Student: The target is an HPt domain-containing protein from Clostridium: MNDFHMKTVIEEMGIGAEDLVILYEEYFKEMEENILLMKELVEVENYQALQSVVHNIKGISINLFVKGVYDKAHELDILLKKNIVEESKLGVHEIARLYYIAREVIEKAFTKNPALE

The starting minibinder is: MSPRVRGKLAEFERLAGEGDPLDAAREISRLMIQDLVARMRATTSRARIKSDFLDHFAGLDVLYERYVKPAAAQ

The predicted pose of the binder on its target:
């Protein structure tokens, strides 16, 4: 089931599709930077910094209605707050996977609804 | 904390005092996102766009953690 629905997002945020494109394009840039950063932080076992990045991903994703990424980031954030770090590599991988799935869905939604008339 | 974010939190406190805090949070969040997009459209500076984008979500985090999350208690 697709968890991104363009019309609902427009209604909730009070901005049109042209404005949303700008917002989600920036989200894509930030997420891909954060995914690379998370992978580096796991590799060097800097779990404090990892938790901060995951917390930010969680907050941005829920506010942009990217629920799949939000749910996974929330799960990992809970574990990191408890100093449960054994699942971090897998959790980062899953955030990345869910992000790229969401990116494709969002991009298709914009191409199928190029703008309101 | 940027002056823009502080201004939005002050406006939220005023609206929340006049009515339902959850409705106030929704109203302020819509104003914040509309302002963010307007600022992003007004510049071609990548550094400015990134800074404004991240500042926005840092502000939403304060709004949520300080005012919405305690009320939701979920």
């Amino acid at each position: 089931m697709n968890d991104f629905h363009m019309k609902t997002v427009i209604e909730e945020m009070g901005i049109g599709a042209e404005d949303l494109v700008i917002l989600y394009e920036e989200y894509f840039k930030e997420m891909e930077e954060n995914i690379l950063l998370m992978k580096e932080l796991v590799e060097v076992e800097n779990y404090q910094a990892l938790q901060s990045v995951v917390h930010n991903i969680k907050g941005i994703s829920i506010n942009l209605f990217v629920k799949g990424v939000y749910d996974k980031a929330h799960e990992l954030d809970i574990l990191l707050k408890k100093n449960i770090v054994e699942e971090s590599k897998l959790g980062v991988h899953e955030i990345a996977r869910l992000y790229y799935i969401a990116r494709e869905v969002i991009e298709k939604a914009f191409t199928k609804n190029p703008a309101l008339e | 904390m940027s002056p823009r974010v502080r201004g939005k939190l002050a406006e939220f406190e005023r609206l929340a005092g006049e009515g339902d805090p959850l409705d106030a949070a929704r109203e302020i969040s819509r104003l914040m996102i509309q302002d963010l997009v307007a600022r992003m459209r007004a510049t071609t500076s990548r550094a400015r766009i990134k800074s404004d984008f991240l500042d926005h979500f840092a502000g939403l985090d304060v709004l949520y953690e300080r005012y919405v999350k305690p009320a939701a208690a979920q």

Tutor: All structures and binding outcomes here are computed predictions, with nothing measured experimentally.

Student: What does R30H do? The binder's R30, in helix 2, hydrogen-bonds to the backbone of target E11 and E12.

Tutor: Predicted binding is essentially unchanged, so the starting sequence remains the working design. H30 keeps the bond to E12 and rests against target M13 and G14, while binder R26 gains a salt bridge to E12, perhaps compensating.

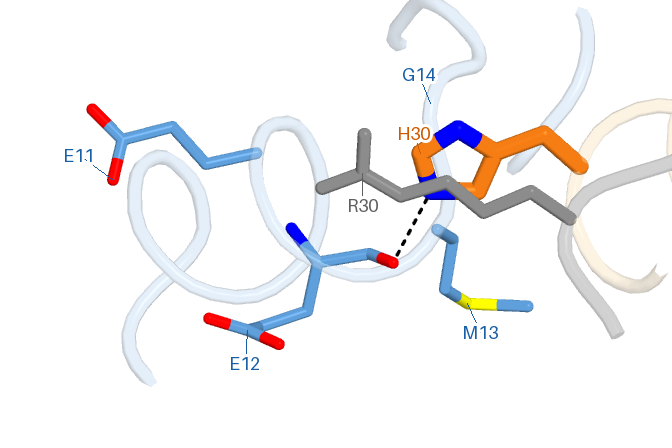
R30H beside target E11, E12, M13 and G14, with the old side chain gray, the new one orange and target residues blue. Here and below, any dashes link polar atoms that lie close in one sampled model; the text follows the consensus of the predictions, so the two can differ.

Student: How about R41Y with L54D? Binder R41 forms a salt bridge with target D19 and lies against I22; binder L54, in helix 3, only grazes target E30 and I60.

Tutor: This mutant ranks far lower, and no reliable binding pose emerges. Losing the charge pair could be responsible, as could placing aspartate near the acidic target E30.

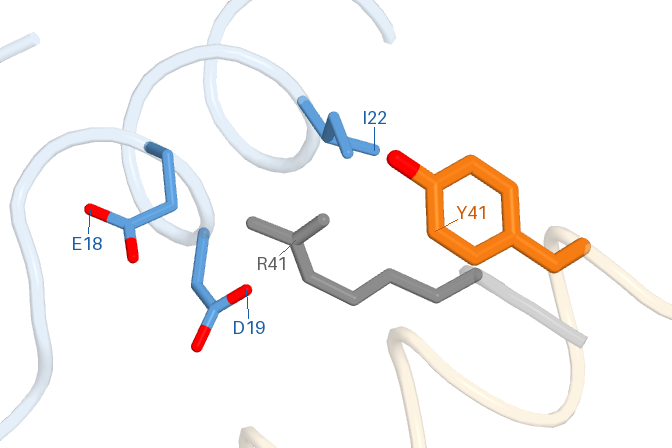
R41Y with target E18, D19 and I22.

Student: And R30E, reversing the charge of the arginine that bonds to the target's E11 and E12 backbone?

Tutor: It ranks about level and is not kept. E30 of the binder touches only target G14, and binder I33 loses target L23, but the R26 salt bridge appears again. Position 30 apparently does not require a positive charge.

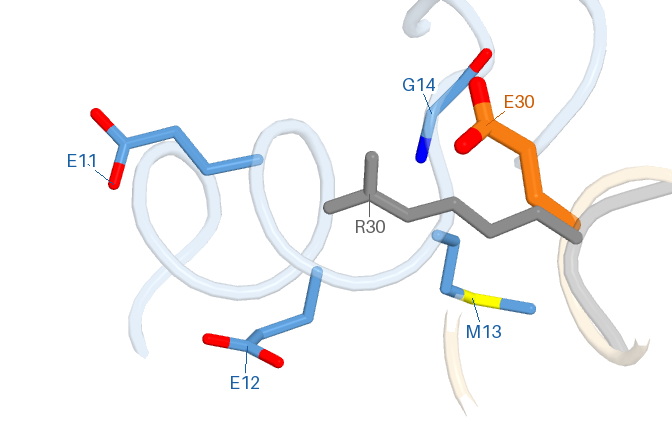
R30E with target E11 through G14.

Student: In helix 3, binder D61 hydrogen-bonds to target H55. What about D61E?

Tutor: Predicted affinity increases, making this the working design. The longer glutamate only brushes H55 in this model, while binder R30 gains contact with target M13 and G14. The local contacts do not explain the gain.

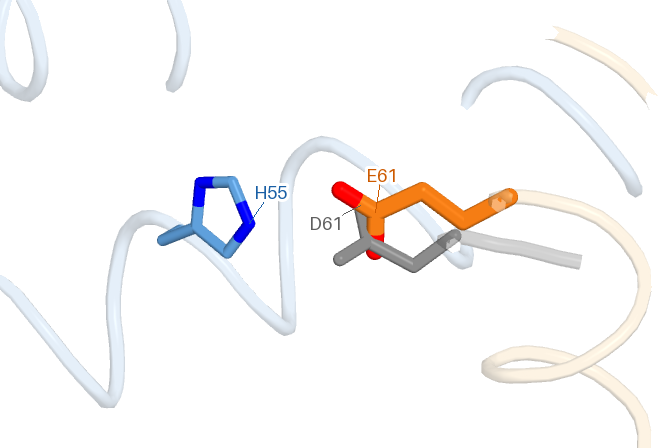
D61E with target H55.

Student: K8F changes a binder residue in helix 1 with no consistent target contact. Does it matter?

Tutor: It is expected to help, and is carried forward. F8 makes no lasting contact either, and binder R30 loses target G14, so any benefit is presumably indirect, perhaps through the binder's own packing.

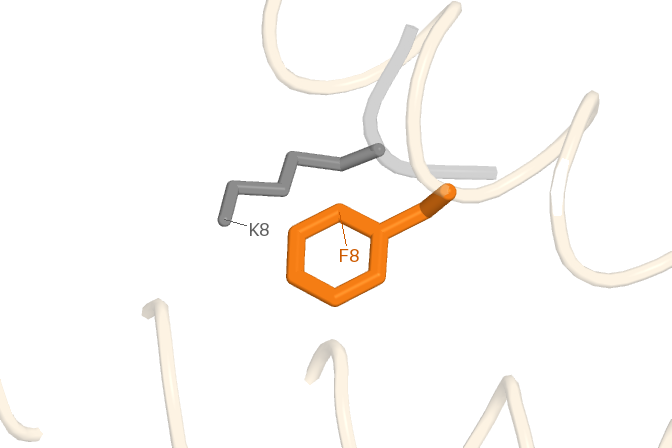
K8F, with the old binder laid onto the new pose and no target residue close enough to draw.

Student: What about A38E with E61D? Binder A38 has no regular target contact. In the working design's model, E61 hydrogen-bonds to target H55, pairs with K58 and touches G59.

Tutor: The pair ranks higher and both stay. The restored D61 touches target G59 and hydrogen-bonds to N63, while E38 makes no steady contact. Since glutamate was preferred at 61 earlier, either E38 or the changed context may matter; neither substitution can take sole credit.

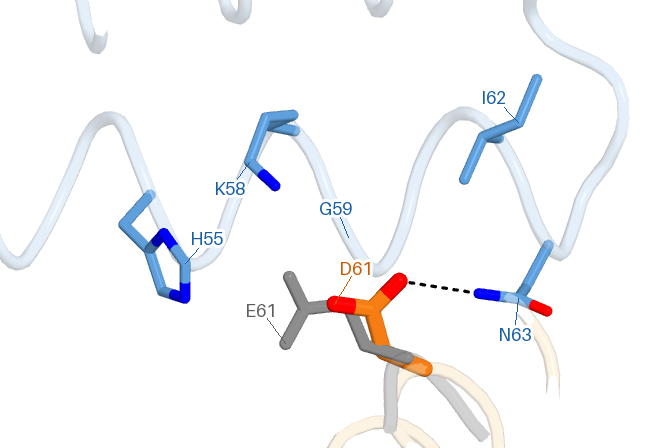
E61D with target H55, K58, G59, I62 and N63.

Student: Binder L60 just skims target N63. What happens with L60Y?

Tutor: Predicted binding is greatly reduced. Y60 does press against N63, but binder D61 loses target G59 and N63, and binder I33 loses target L23. The bulky ring may push its neighbours out of position.

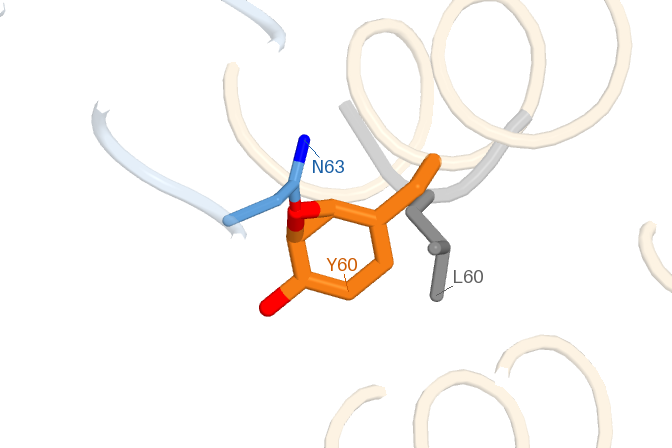
L60Y with target N63.

Student: How do K50Y and F53N fare together? Binder K50 forms salt bridges with target E30 and E33, and binder F53 nestles against target E26, Y27, E30 and I60.

Tutor: They are expected to hurt badly, and the complex cannot be modelled with confidence. Removing both a complementary charge and a well-packed ring probably undermines helix 3's hold, though their shares cannot be separated.

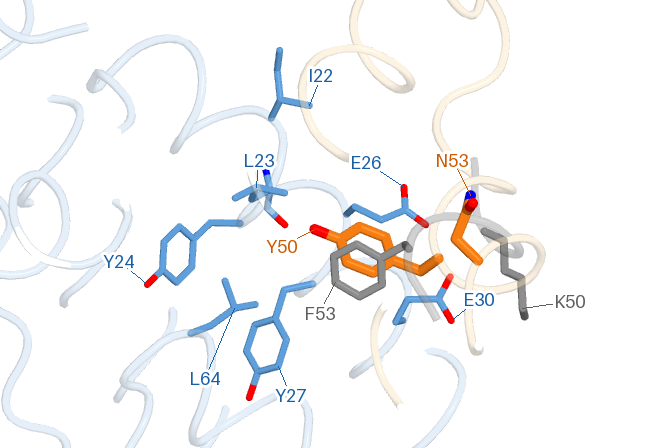
K50Y and F53N laid onto the earlier design's pose, with target residues including E26, Y27, E30 and L64.

Student: And F12A, D52L and H56Y? None of these binder positions consistently touches the target.

Tutor: The modelled interface improves, and all three enter the working design. They still make no steady contact, but binder R46, F53 and L60 gain packing against target K29, L64 and N63 respectively, while binder K50 loses its salt bridge to target E30. Together they may adjust how the helices sit.

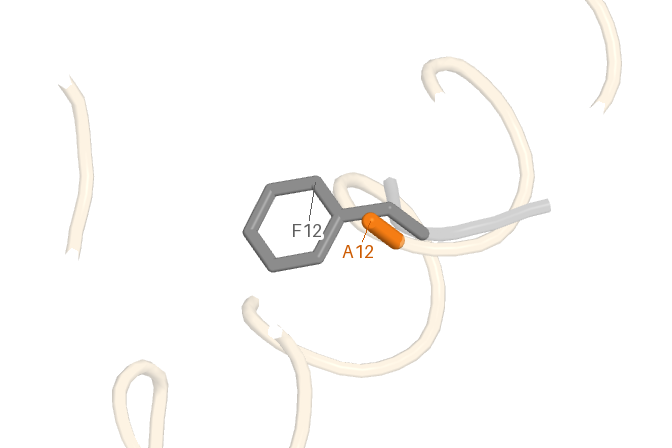
F12A, with no target residue near enough to draw.

Student: What about R46M with I49P? Binder R46 pairs with target E26 and lies along K29, despite their like charges; binder I49 also rests on E26.

Tutor: Predicted affinity decreases. M46 has no stable contact, P49 scarcely reaches E26, and binder K50 and F53 stop packing against target E30. Methionine cannot form the salt bridge, and proline may distort helix 3.

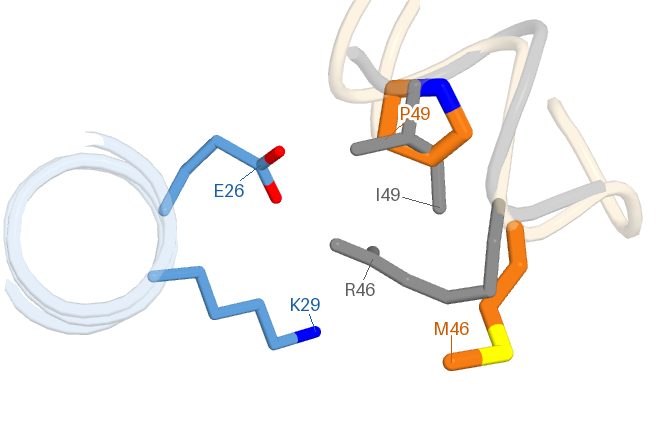
R46M and I49P with target E26 and K29.

Student: Binder F57 sits against target I60, N63 and L64, and binder L60 against N63. What do F57Y and L60F do?

Tutor: The mutant ranks lower. Both rings keep those partners, but binder D61 loses its hydrogen bond to target N63, and binder E65 loses a salt bridge to target K58. Extra bulk at either position could be displacing this stretch of helix.

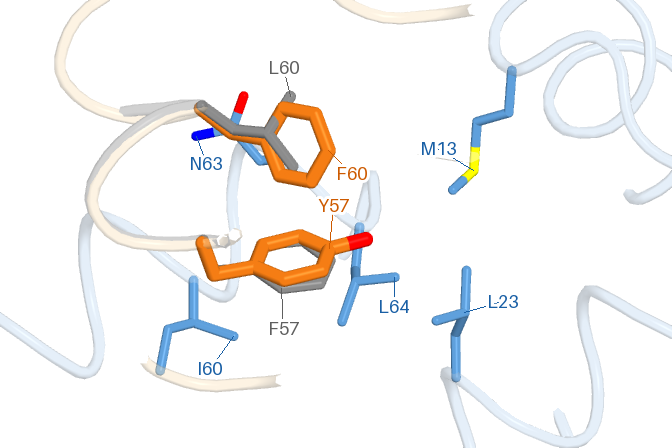
F57Y and L60F with target M13, L23, I60, N63 and L64.

Student: And L60H, again replacing the leucine that touches target N63?

Tutor: The modelled interface deteriorates sharply. H60 touches N63 and even hydrogen-bonds to it, yet binder R30, I33 and E65 lose target M13, L23 and K58 respectively. As with tyrosine, a rigid ring seems to fit poorly, and a new hydrogen bond is no guarantee of a gain.

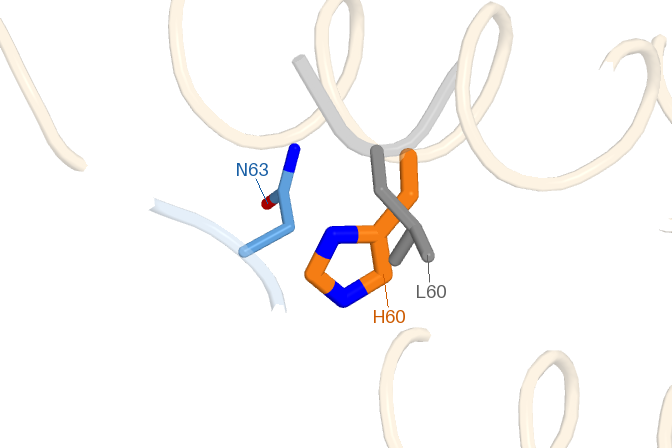
L60H with target N63.

Student: What about V37A with L60I? Binder V37, in helix 2, contacts target D19 and L23, while L60 leans on target N63.

Tutor: Predicted binding is reduced. I60 of the binder still meets N63, and binder Q34 picks up target I15, but A37 reaches only D19. Losing hydrophobic contact with L23 is a plausible cause, although the branched isoleucine may contribute.

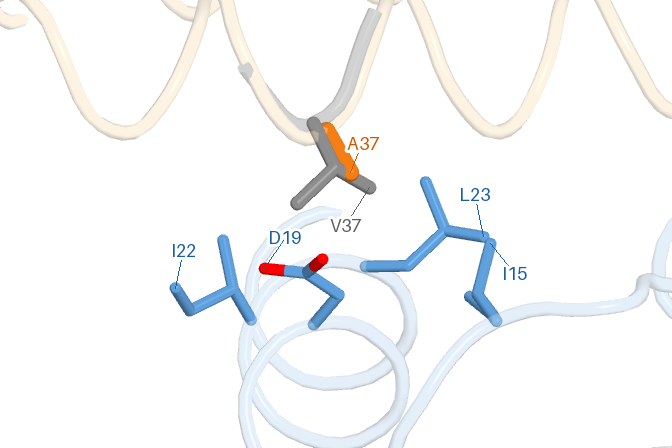
V37A with target I15, D19, I22 and L23.

Student: And V37H alone, at that same spot against target D19 and L23?

Tutor: Predicted affinity falls steeply. H37 hydrogen-bonds to D19 but misses L23, which binder M40 now touches. Binder R41 loses its salt bridge to D19, and D61 its bond to target N63. Valine may be the right size to reach L23 without crowding R41.

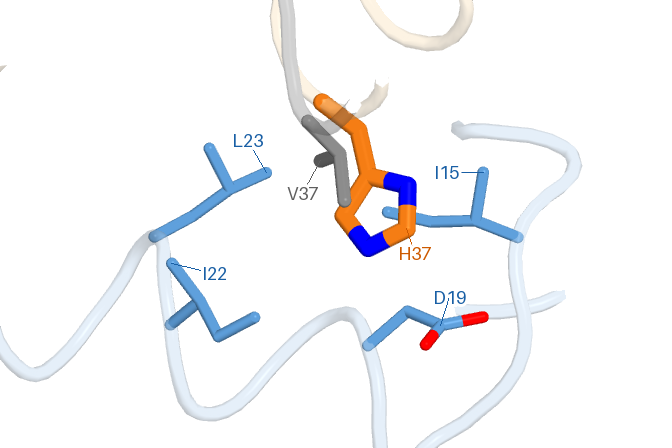
V37H with target I15, D19, I22 and L23.

Student: How about L36K, D61N and E65G together? Binder L36 rests on target L23, D61 contacts target G59 and N63, and E65 pairs with target K58.

Tutor: This ranks far lower, with no trustworthy pose. It puts a charge against a hydrophobic residue, removes two acidic groups and introduces a helix-weakening glycine; any of these could contribute.

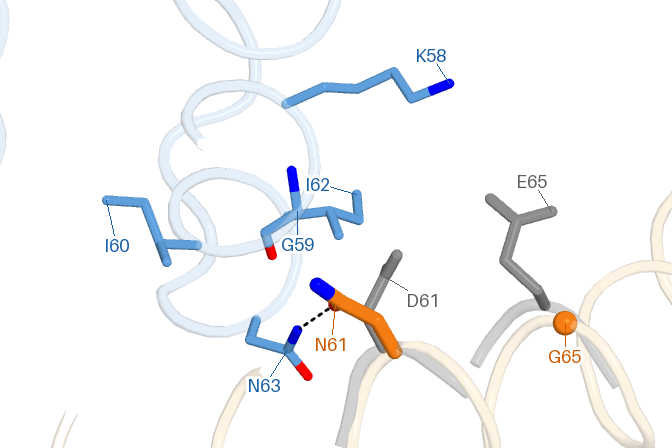
D61N and E65G with target K58, G59, I60, I62 and N63.

Student: What does L36K do by itself, replacing only the leucine on target L23?

Tutor: Predicted binding is again drastically reduced, and the pose is uncertain. Burying lysine's charge against leucine is probably costly. This substitution alone could account for the previous result, which therefore says little about D61N or E65G.

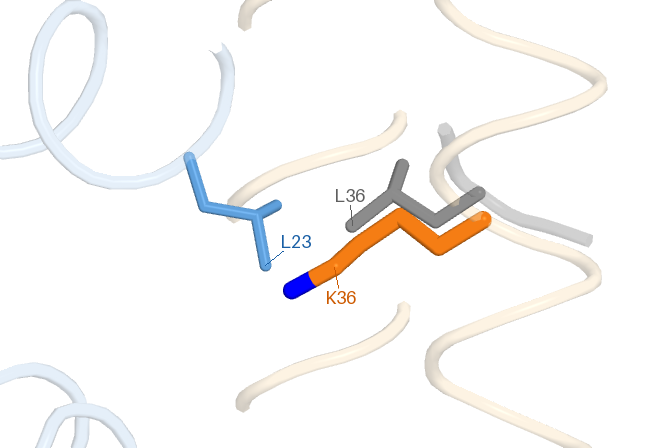
L36K with target L23.

Student: And R46W, F57R and K69R? Binder R46 contacts target E26 and K29, F57 covers target I60, N63 and L64, and K69 hardly touches target H74.

Tutor: The combination is expected to hurt severely, and yields no dependable pose. Tryptophan gives up the salt bridge to E26, and arginine at 57 brings charge to a largely hydrophobic patch. Both are likelier causes than the conservative K69R, but none is isolated.

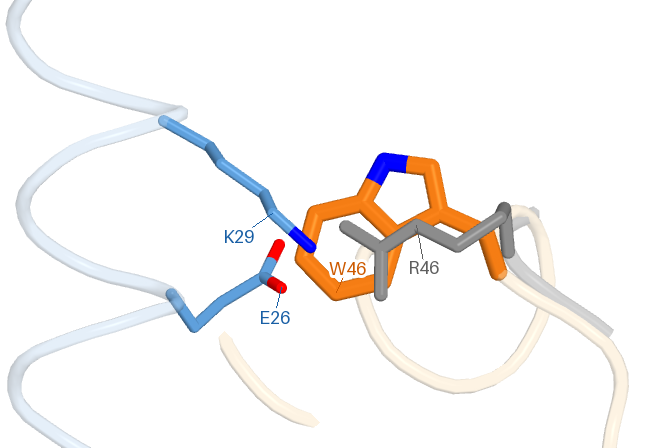
R46W laid onto the earlier design's pose, with target E26 and K29.

Student: Which design is best overall?

Tutor: The working design carrying K8F, F12A, A38E, D52L and H56Y, with position 61 back at aspartate. It ranks far higher than the start and has a confidently predicted interface, although none of its five substitutions steadily touches the target.

Its sequence is: MSPRVRGFLAEAERLAGEGDPLDAAREISRLMIQDLVERMRATTSRARIKSLFLDYFAGLDVLYERYVKPAAAQ

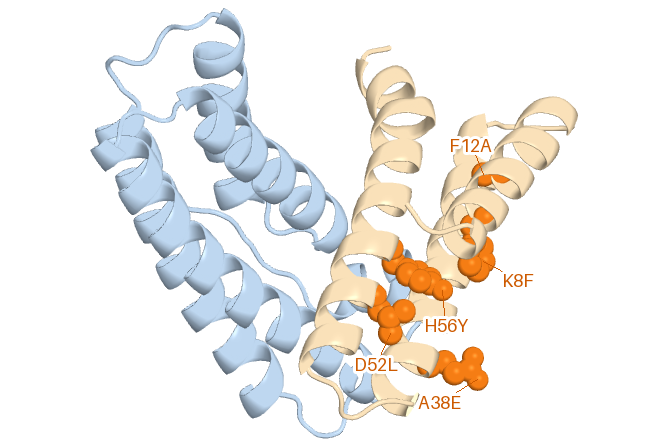
The final complex, with the target pale blue, the binder pale orange and side chains that differ from the start as orange spheres.

Student: So what does this target want from a binder?

Tutor: The predictions favor hydrophobic packing flanked by complementary charges. On binder helix 2, I33, L36 and V37 gather around target L23, with M40 on I22 and E26. On binder helix 3, F53 and F57 cover target I60 and L64, with leucine preferred at binder position 60, beside target N63.

Around these, binder R41, R46 and K50 supply positive charges for target D19, E26 and E33, binder E65 pairs with target K58, and binder D61 hydrogen-bonds to target N63. Support for the charges and phenylalanines comes from modelled contacts and combined substitutions, so their individual importance is less certain.

Binder position 30 tolerates histidine or glutamate, and positions away from the interface are worth varying. The predictions argue most clearly against lysine at 36, histidine at 37 and tyrosine or histidine at 60, and more tentatively against removing the salt bridges, making 53 or 57 polar, or placing proline in helix 3.